# Substitutions in a nanobody against a Nif11-like leader peptide

The target was a Nif11-like leader peptide family natural product from Acidobacteriota.

Target sequence: MSQRSVEILIGRLMTDEQFRDQFVGDRLQAIEGFLQSGYELTETEIAALRQTSTALWAEAAEQLDPRLRKASFTR

Starting nanobody, numbered sequentially along the chain: QVQLQESGGGLVQPGGSLRLSCAASGRTSGTVASSWFRQAPGKEREFVATAFVHTGGKFYADSVQGRFTVSRDNAKNTVYLQMNSLKPEDTAVYYCAILSLLSDGRLPSYWGQGTQVTVSS

Predicted starting complex, target first:
Amino acid sequence: MSQRSVEILIGRLMTDEQFRDQFVGDRLQAIEGFLQSGYELTETEIAALRQTSTALWAEAAEQLDPRLRKASFTR
Amino acid sequence: QVQLQESGGGLVQPGGSLRLSCAASGRTSGTVASSWFRQAPGKEREFVATAFVHTGGKFYADSVQGRFTVSRDNAKNTVYLQMNSLKPEDTAVYYCAILSLLSDGRLPSYWGQGTQVTVSS
């Protein structure tokens, strides 16, 4: 259930360069903006996202189709 | 702790197909994503594909899009990579990785040992 939002956020780290840059630069603000978009995260999920490394997902982003980098998670 | 075991690698001719499996054991209930990466000798590791557990979202490296399909069997805690239309440049060690959300607020990644895929005439 709430893991769907975590999955959507991770997917955006892979596909959305602007969101990824925000997440690296000001992670708390990026998470807050994500929540304001209408997604729900538990306190445990927020804690996990605040502490997690983005290096792996940045590696993934380098290899994805450019259209997917700008598209929503559902594409 | 989660342990991952890849299988299904081997030698195949160009244009051929292989199906890789990655069986997960241990504490698998928190799995968020299952991914495949690969590394050829002398090259940096590169992303191949990811399957998300709950949303069902799937993502592929540009170089494999349309040829590879990632899937999961949740009952078996196993992720697959169906590789079709294989090319010599697909030759690499293929690694399975999973991202897990733990109840204490960690998001660790776990990695398998790799399985060799060789595409050669």

Every structure and every effect on binding described here was predicted by computation, and none was measured.

## 1. L101G

Computed against the parent, at this stage the starting design, L101G was strongly negative for binding. Leu101, in the binder's CDR3, had packed against target Glu45, and with glycine there the complex had no reliable pose. Glycine both removes a side chain and loosens the backbone, so the cause could have been lost packing, a less ordered loop, or both.

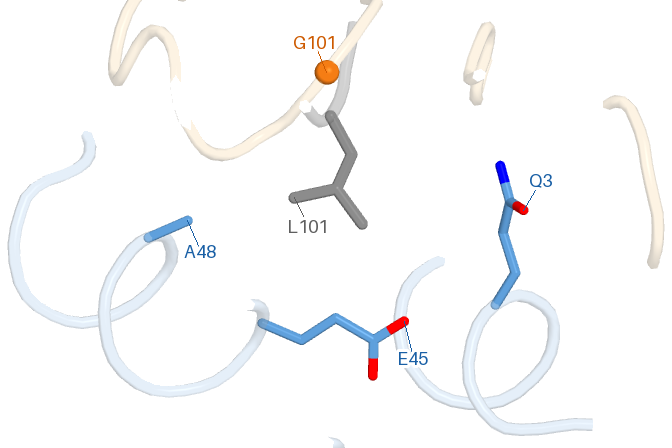
L101G beside target Gln3, Glu45 and Ala48, with the old side chain in gray, the new residue in orange and target residues in blue. Here and below, any dashes link polar atoms that lie close in one sampled model; the text follows the consensus of the predictions, so the two can differ.

## 2. L107F

After L107F, the binder showed about the same predicted affinity as the parent. Leu107 of CDR3 had rested on target Thr52. The phenylalanine kept that contact and reached further, to target Val6, Ile10, Ala48 and Leu49. This mostly hydrophobic patch appeared to have room for a ring, but the contacts did not explain why filling it brought no benefit. Leucine was retained.

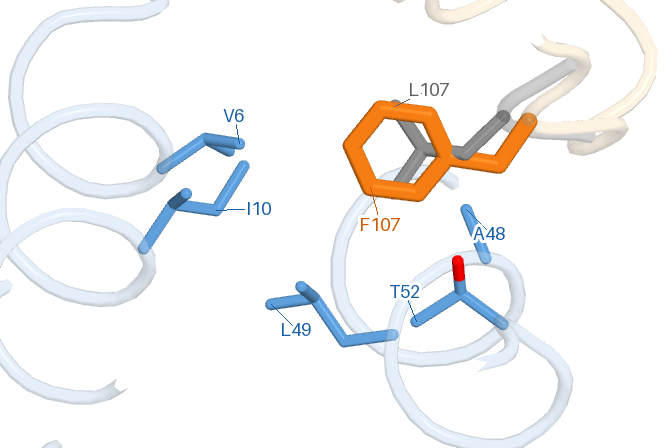
L107F among target Val6, Ile10, Ala48, Leu49 and Thr52.

## 3. L101I

The L101I mutant was evaluated next, and the substitution was inconsequential for predicted binding. Like leucine, the binder's isoleucine packed on target Glu45, and it also touched target Ala48. Together with the glycine result, this suggested that the position benefited from aliphatic bulk but was indifferent to where the side chain branched. The parent stayed as it was.

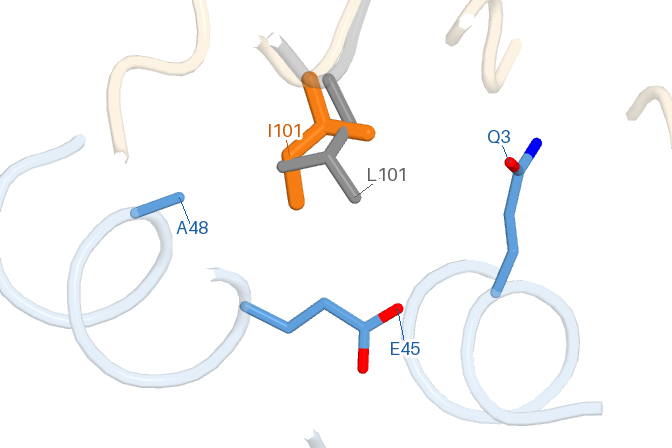
L101I with target Gln3, Glu45 and Ala48.

## 4. H54F/S103R

Following H54F/S103R, the modelled complex showed impaired binding relative to the parent. His54, in the binder's CDR2, had hydrogen-bonded through its side chain to target Gln3 and Glu7. Phenylalanine packed on target Gln3 and Arg4 and kept a backbone hydrogen bond to Glu7, but the side-chain bonds were lost, as was a backbone bond to Arg4. In CDR3, Arg103 only grazed target Thr44, as the serine had, while binder Asp62 picked up a contact with target Pro66.

Replacing an imidazole with a ring that has no polar atoms seemed the likelier cause, although the substitutions were not separated. Neither was kept.

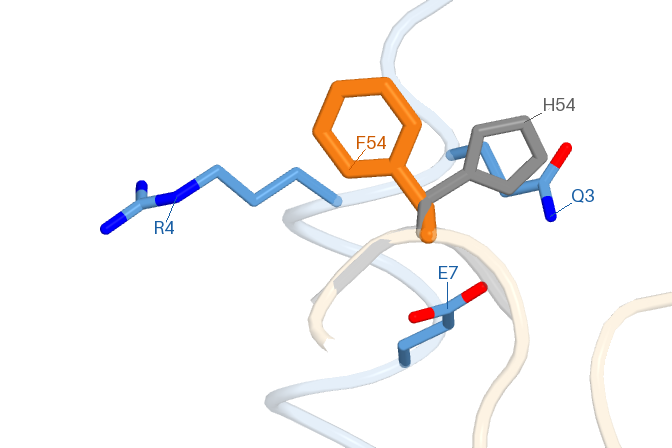
H54F next to target Gln3, Arg4 and Glu7.

## 5. F59S/G105S

The F59S/G105S mutant, modelled with the target, was seemingly a far weaker binder than the parent and was dropped. Phe59 of CDR2 had lain against target Met14, Thr15 and Leu64, and Gly105 of CDR3 had made a backbone-to-backbone hydrogen bond with target Ala48. No dependable pose emerged for the mutant. Serine would cover little of the largely nonpolar surface under position 59, but a hydroxyl at 105 might also have disturbed the loop's close approach to the target.

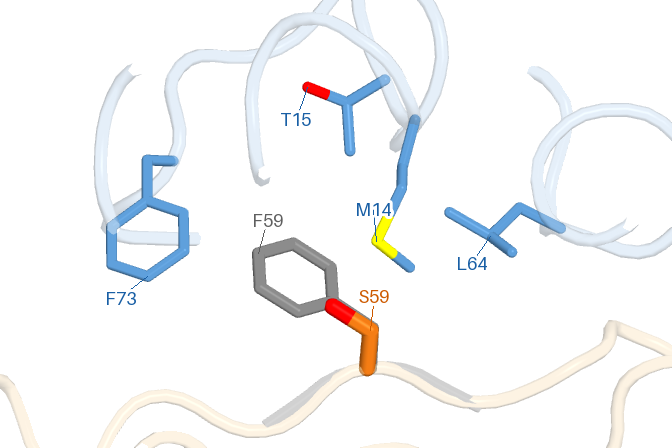
F59S, laid onto the parent's pose, with target Met14, Thr15, Leu64 and Phe73.

## 6. F52L

When the parent was given F52L, it was predicted to bind the target much less strongly. Phe52 of CDR2 had lain along a target helix, against Glu7, Ile10, Gly11 and Met14, and the leucine mutant could not be placed with confidence. A glycine leaves a shallow hollow on a helix face, into which a flat ring can settle. Leucine is hydrophobic too, so I inferred that the size and shape of the ring mattered. Phenylalanine stayed.

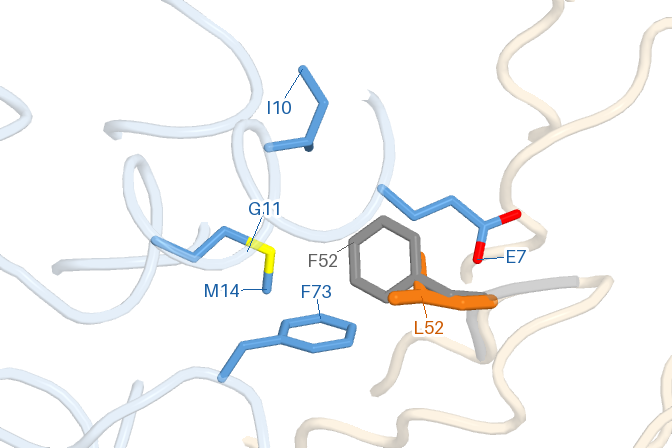
F52L, superimposed on the parent's pose, with target Glu7, Ile10, Gly11, Met14 and Phe73.

## 7. L101S/L107S

Compared with the parent, L101S/L107S was computed to be severely negative for binding and was discarded. The two CDR3 leucines had packed on target Glu45 and Thr52, respectively, and with serines in their place the binding mode became uncertain. Shortening position 101 had already been damaging on its own, so this mutant could not establish whether Leu107 was also needed.

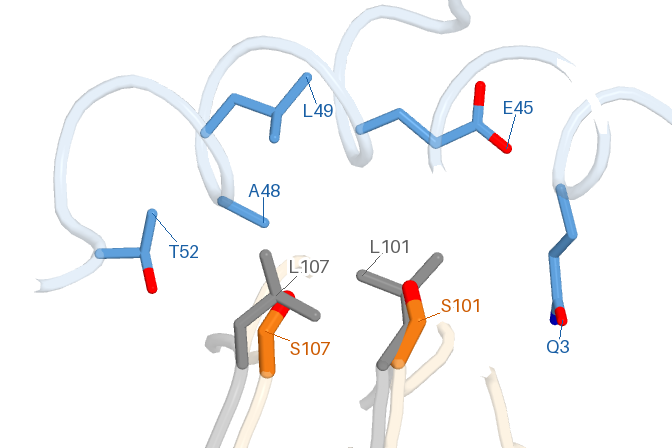
L101S/L107S, laid onto the parent's pose, with target Gln3, Glu45, Ala48, Leu49 and Thr52.

## 8. F52T

After F52T, the binder showed a large loss of predicted affinity relative to the parent. Again there was no trustworthy pose. Threonine is short, branched and partly polar, and could hardly span the stretch from target Glu7 to Met14 that the ring had covered. The poor outcome with both leucine and threonine strengthened the case for the binder's Phe52 as an anchor, and it was retained.

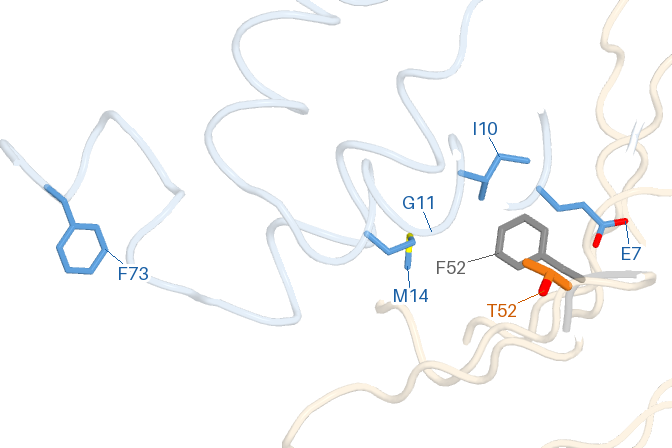
F52T with target Glu7, Ile10, Gly11, Met14 and Phe73.

## 9. F59Y/L99F

On evaluation, F59Y/L99F proved beneficial for predicted binding, and this mutant became the parent. Binder Tyr59 kept the phenylalanine's contacts with target Met14, Thr15 and Leu64. In CDR3, Leu99 had packed on target Ile10 and Trp57, whereas Phe99 packed on Leu56 and Trp57. Elsewhere, the framework residue Asp62 gained a contact with target Pro66 and a salt bridge to target Arg69.

An aromatic ring is a plausible partner for a leucine and a tryptophan, but the gain could equally have come from the tyrosine or from the adjustment around Asp62. It could be credited only to the pair.

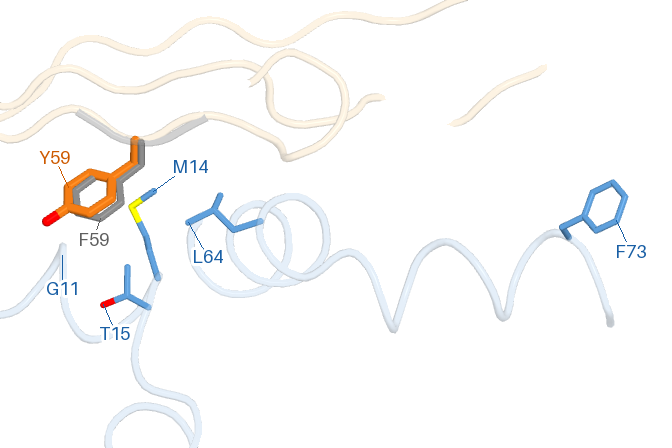
F59Y with target Gly11, Met14, Thr15, Leu64 and Phe73.

## 10. Y59L

Following Y59L, the complex showed essentially unchanged predicted binding relative to the new parent. The binder's leucine still packed on target Met14 and Thr15, though it no longer reached Leu64. Binder Phe52 also lost its contact with target Met14, and binder Asp62 its contact with target Pro66. Position 59 therefore seemed to need neither a ring nor a hydroxyl, given a reasonably large hydrophobic side chain. With nothing gained, tyrosine was kept.

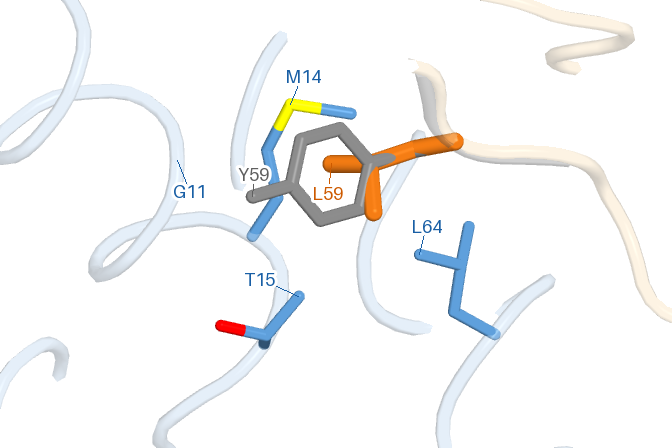
Y59L with target Gly11, Met14, Thr15 and Leu64.

## 11. G105A

Modelled in complex with the target, the G105A mutant was seemingly a stronger binder, and it took over as the parent. The backbone hydrogen bond from binder Gly105 to target Ala48 disappeared, and the new alanine packed on target Ala47 instead. A methyl group is well suited to the flat surface that alanines present on a helix. It may also have restrained CDR3, since alanine allows fewer backbone conformations than glycine.

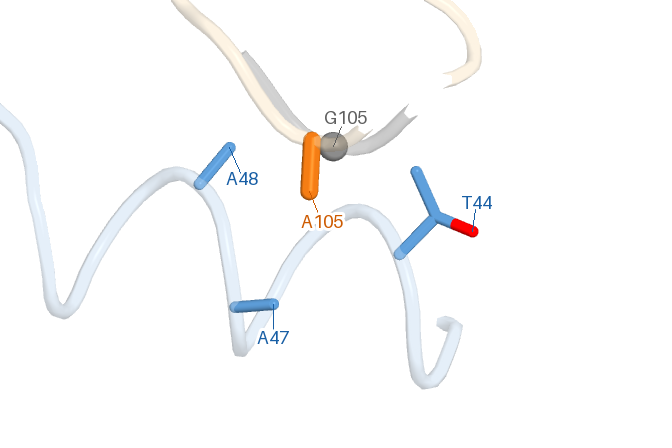
G105A beside target Thr44, Ala47 and Ala48.

## 12. A105L

With A105L, the binder was expected to hold the target far less strongly than the parent did. The packing on target Ala47 was lost, and the leucine merely brushed target Ala48 and Gln51. A larger side chain thus gave poorer contact, probably because it could not fit where the methyl had sat between the loop and the helix. Alanine remained at this position.

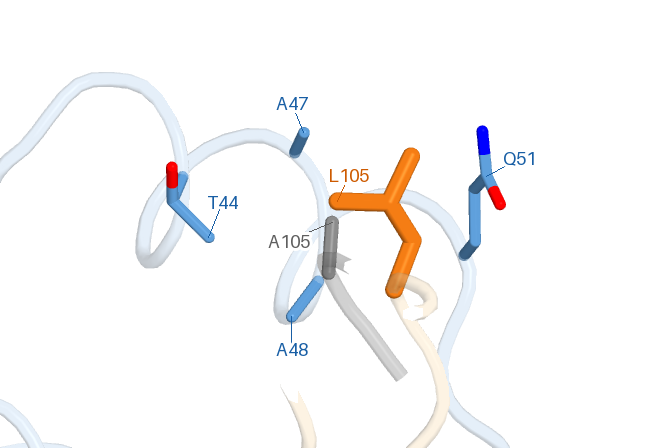
A105L with target Thr44, Ala47, Ala48 and Gln51.

## 13. V32F

Computed against the parent, V32F was heavily negative for binding and was not adopted. Val32, in the binder's CDR1, had fitted against target Gln3, Val6 and Glu7. The phenylalanine packed on Glu7 and Ile10 instead, and contacts were lost well away from the substitution: binder Phe47 left target Met14, binder Tyr59 left target Leu64, and binder Asp62 left target Pro66. This pattern suggested that the ring was too large for the valine's niche and had shifted the whole nanobody on the target.

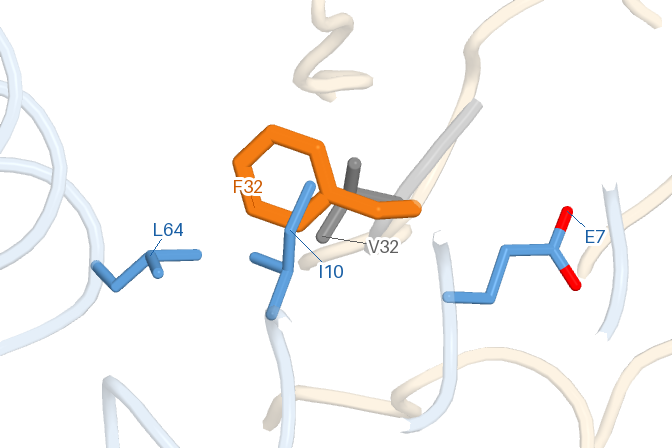
V32F with target Glu7, Ile10 and Leu64, the parent binder laid onto the mutant's pose.

## 14. F52Y/L101Y

After F52Y/L101Y, predicted affinity fell far below that of the parent, and both substitutions were dropped. With no credible pose, the new contacts could not be read. At binder position 52, tyrosine might have pushed a hydroxyl into the close fit against target Ile10, Gly11 and Met14. At 101, it might have been too bulky for the site by target Glu45, which had accepted leucine and isoleucine. Either or both could have been responsible.

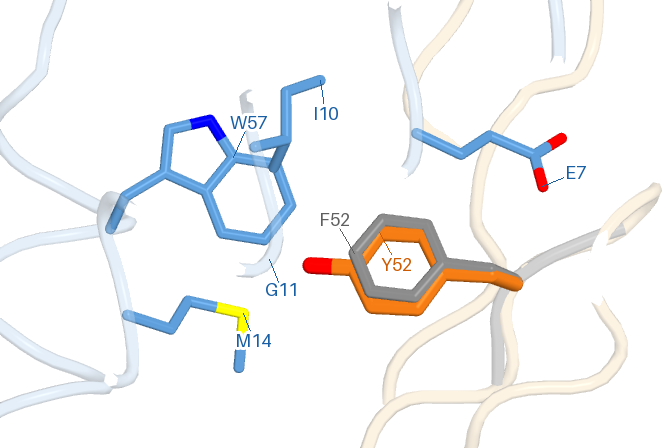
F52Y, placed on the parent's pose, with target Glu7, Ile10, Gly11, Met14 and Trp57.

## 15. S109E

Assessed against the parent, S109E was inconsequential for predicted binding. Ser109 of CDR3 had only just reached target Leu56, and the longer glutamate packed against it, presumably through its methylene groups. The carboxylate gained no charged partner. This looked like a peripheral position where a little extra contact counted for little, and serine was retained.

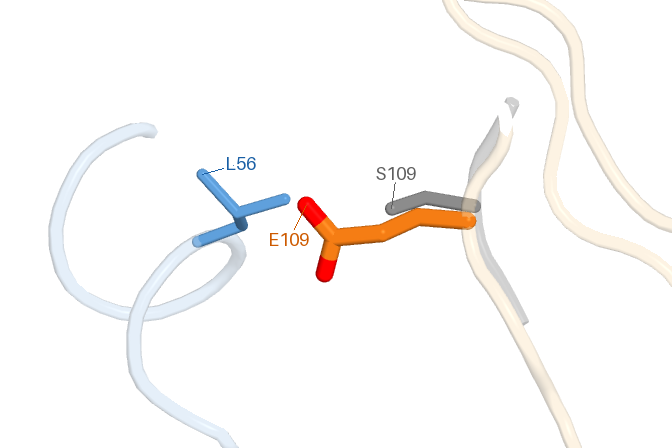
S109E next to target Leu56.

## 16. T50S/L102F

Following T50S/L102F, the modelled complex showed badly impaired binding, so the parent stood. Thr50 of CDR2 had lightly touched target Met14 and Trp57, and serine kept only the slight contact with Trp57. In CDR3, Leu102 had skimmed target Thr44, whereas phenylalanine packed on both Thr44 and Glu45. Meanwhile binder Phe52 lost its contact with target Gly11.

The added packing at 102 evidently did not make up for whatever was lost. Unseating Phe52 would fit that residue's sensitivity, but I could not tell whether the missing methyl at 50 or the added ring at 102 had moved it.

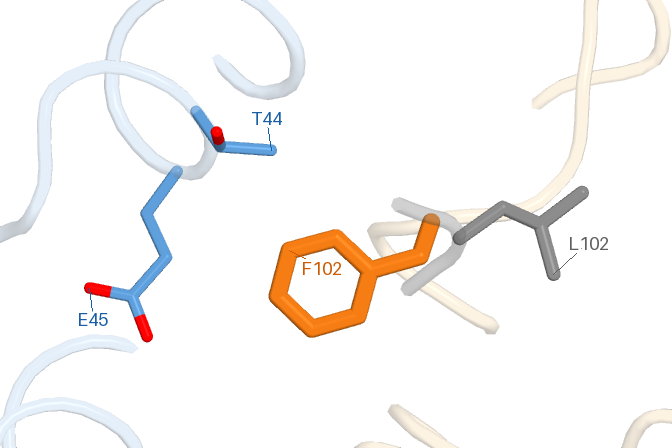
L102F with target Thr44 and Glu45.

## 17. S35K/S109N

The S35K/S109N mutant, modelled with the target, was seemingly a much weaker binder than the parent and was set aside. Binder Ser35, in CDR1, had been in marginal contact with target Trp57, and binder Ser109 with target Leu56. The mutant had no well-defined pose. Since position 109 had tolerated glutamate, suspicion fell on Lys35, which would bring a long, charged side chain into a probably confined, hydrophobic part of the interface. It was not tested alone, however.

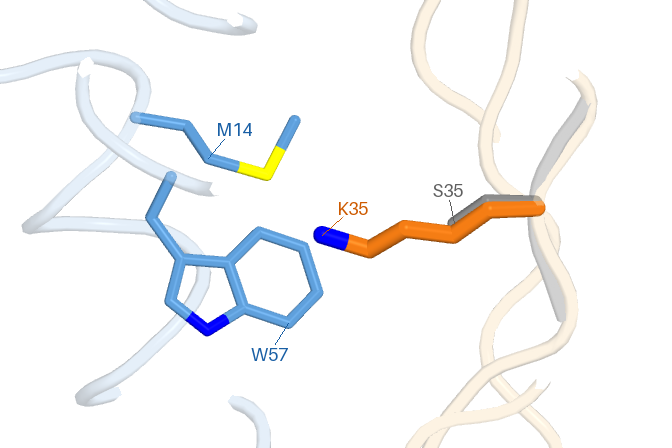
S35K, overlaid on the parent's pose, with target Met14 and Trp57.

## 18. Y59D/L107S

When Y59D/L107S was introduced, the binder was predicted to bind far less strongly than the parent, and neither substitution was kept. No convincing pose was found. Aspartate at binder position 59 would set a charge against the surface formed by target Met14, Thr15 and Leu64, while serine at 107 would give up much of the packing on target Thr52. Small polar residues at these positions appeared only in double mutants, all of them poor, so their separate costs remained unresolved.

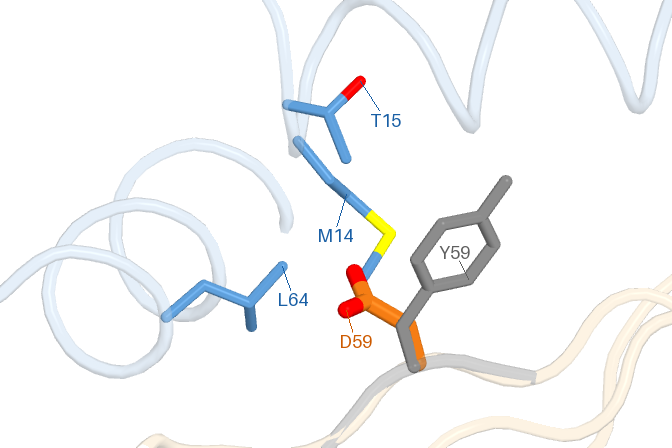
Y59D, laid onto the parent's pose, with target Met14, Thr15 and Leu64.

## What the target wants from a binder

The best design carried F59Y/L99F/G105A. It was predicted to bind better than the starting nanobody, and its interface was modelled with confidence.

Final sequence: QVQLQESGGGLVQPGGSLRLSCAASGRTSGTVASSWFRQAPGKEREFVATAFVHTGGKYYADSVQGRFTVSRDNAKNTVYLQMNSLKPEDTAVYYCAIFSLLSDARLPSYWGQGTQVTVSS

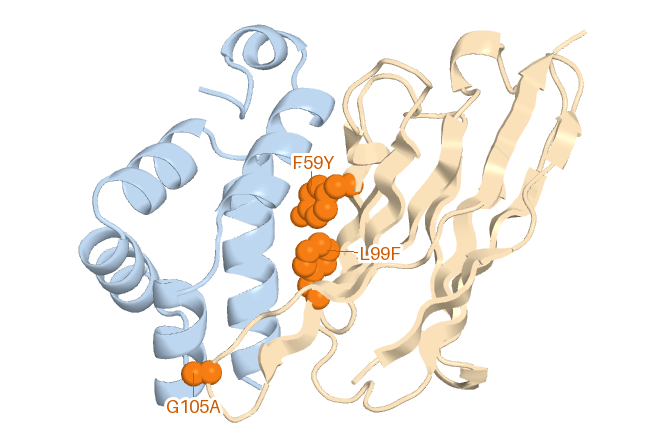
The whole final complex, with the target in pale blue, the binder in pale orange and the side chains that differ from the start as orange spheres.

Against the target's first helix, the predictions favored a close match of shape. Binder position 52 did best with phenylalanine, lying over target Ile10, Gly11 and Met14, and position 32 with compact valine rather than phenylalanine. Binder His54 and Thr55 supplied hydrogen bonds to target Glu7, with His54 also bonding to Gln3, and this polar patch appeared worth preserving. Position 59 accepted phenylalanine, tyrosine or leucine over target Met14 and Thr15.

In CDR3, the predictions favored alanine at 105 against target Ala47, and leucine or isoleucine at 101 against target Glu45. Leucine and phenylalanine served about equally at 107, by target Thr52. Phe99, against target Leu56 and Trp57, was favored in combination with Tyr59.

The binder's framework also contributed, although it was never varied. Phe37 and Trp111 packed on target Leu56, Phe47 covered target Met14, Ala60, Gln63 and Leu64, and Arg45 formed a salt bridge with target Glu59.

The clearest things to avoid, by prediction, were a smaller side chain at binder position 52, glycine at 101, and added bulk at 32 or beyond alanine at 105. Double mutants also cautioned against small polar residues at 59, 101 and 107, and against lysine at 35. Extra contacts at 107 and 109 brought no predicted gain, so the predictions favored side chains sized to their sites over those that simply touched more of the target.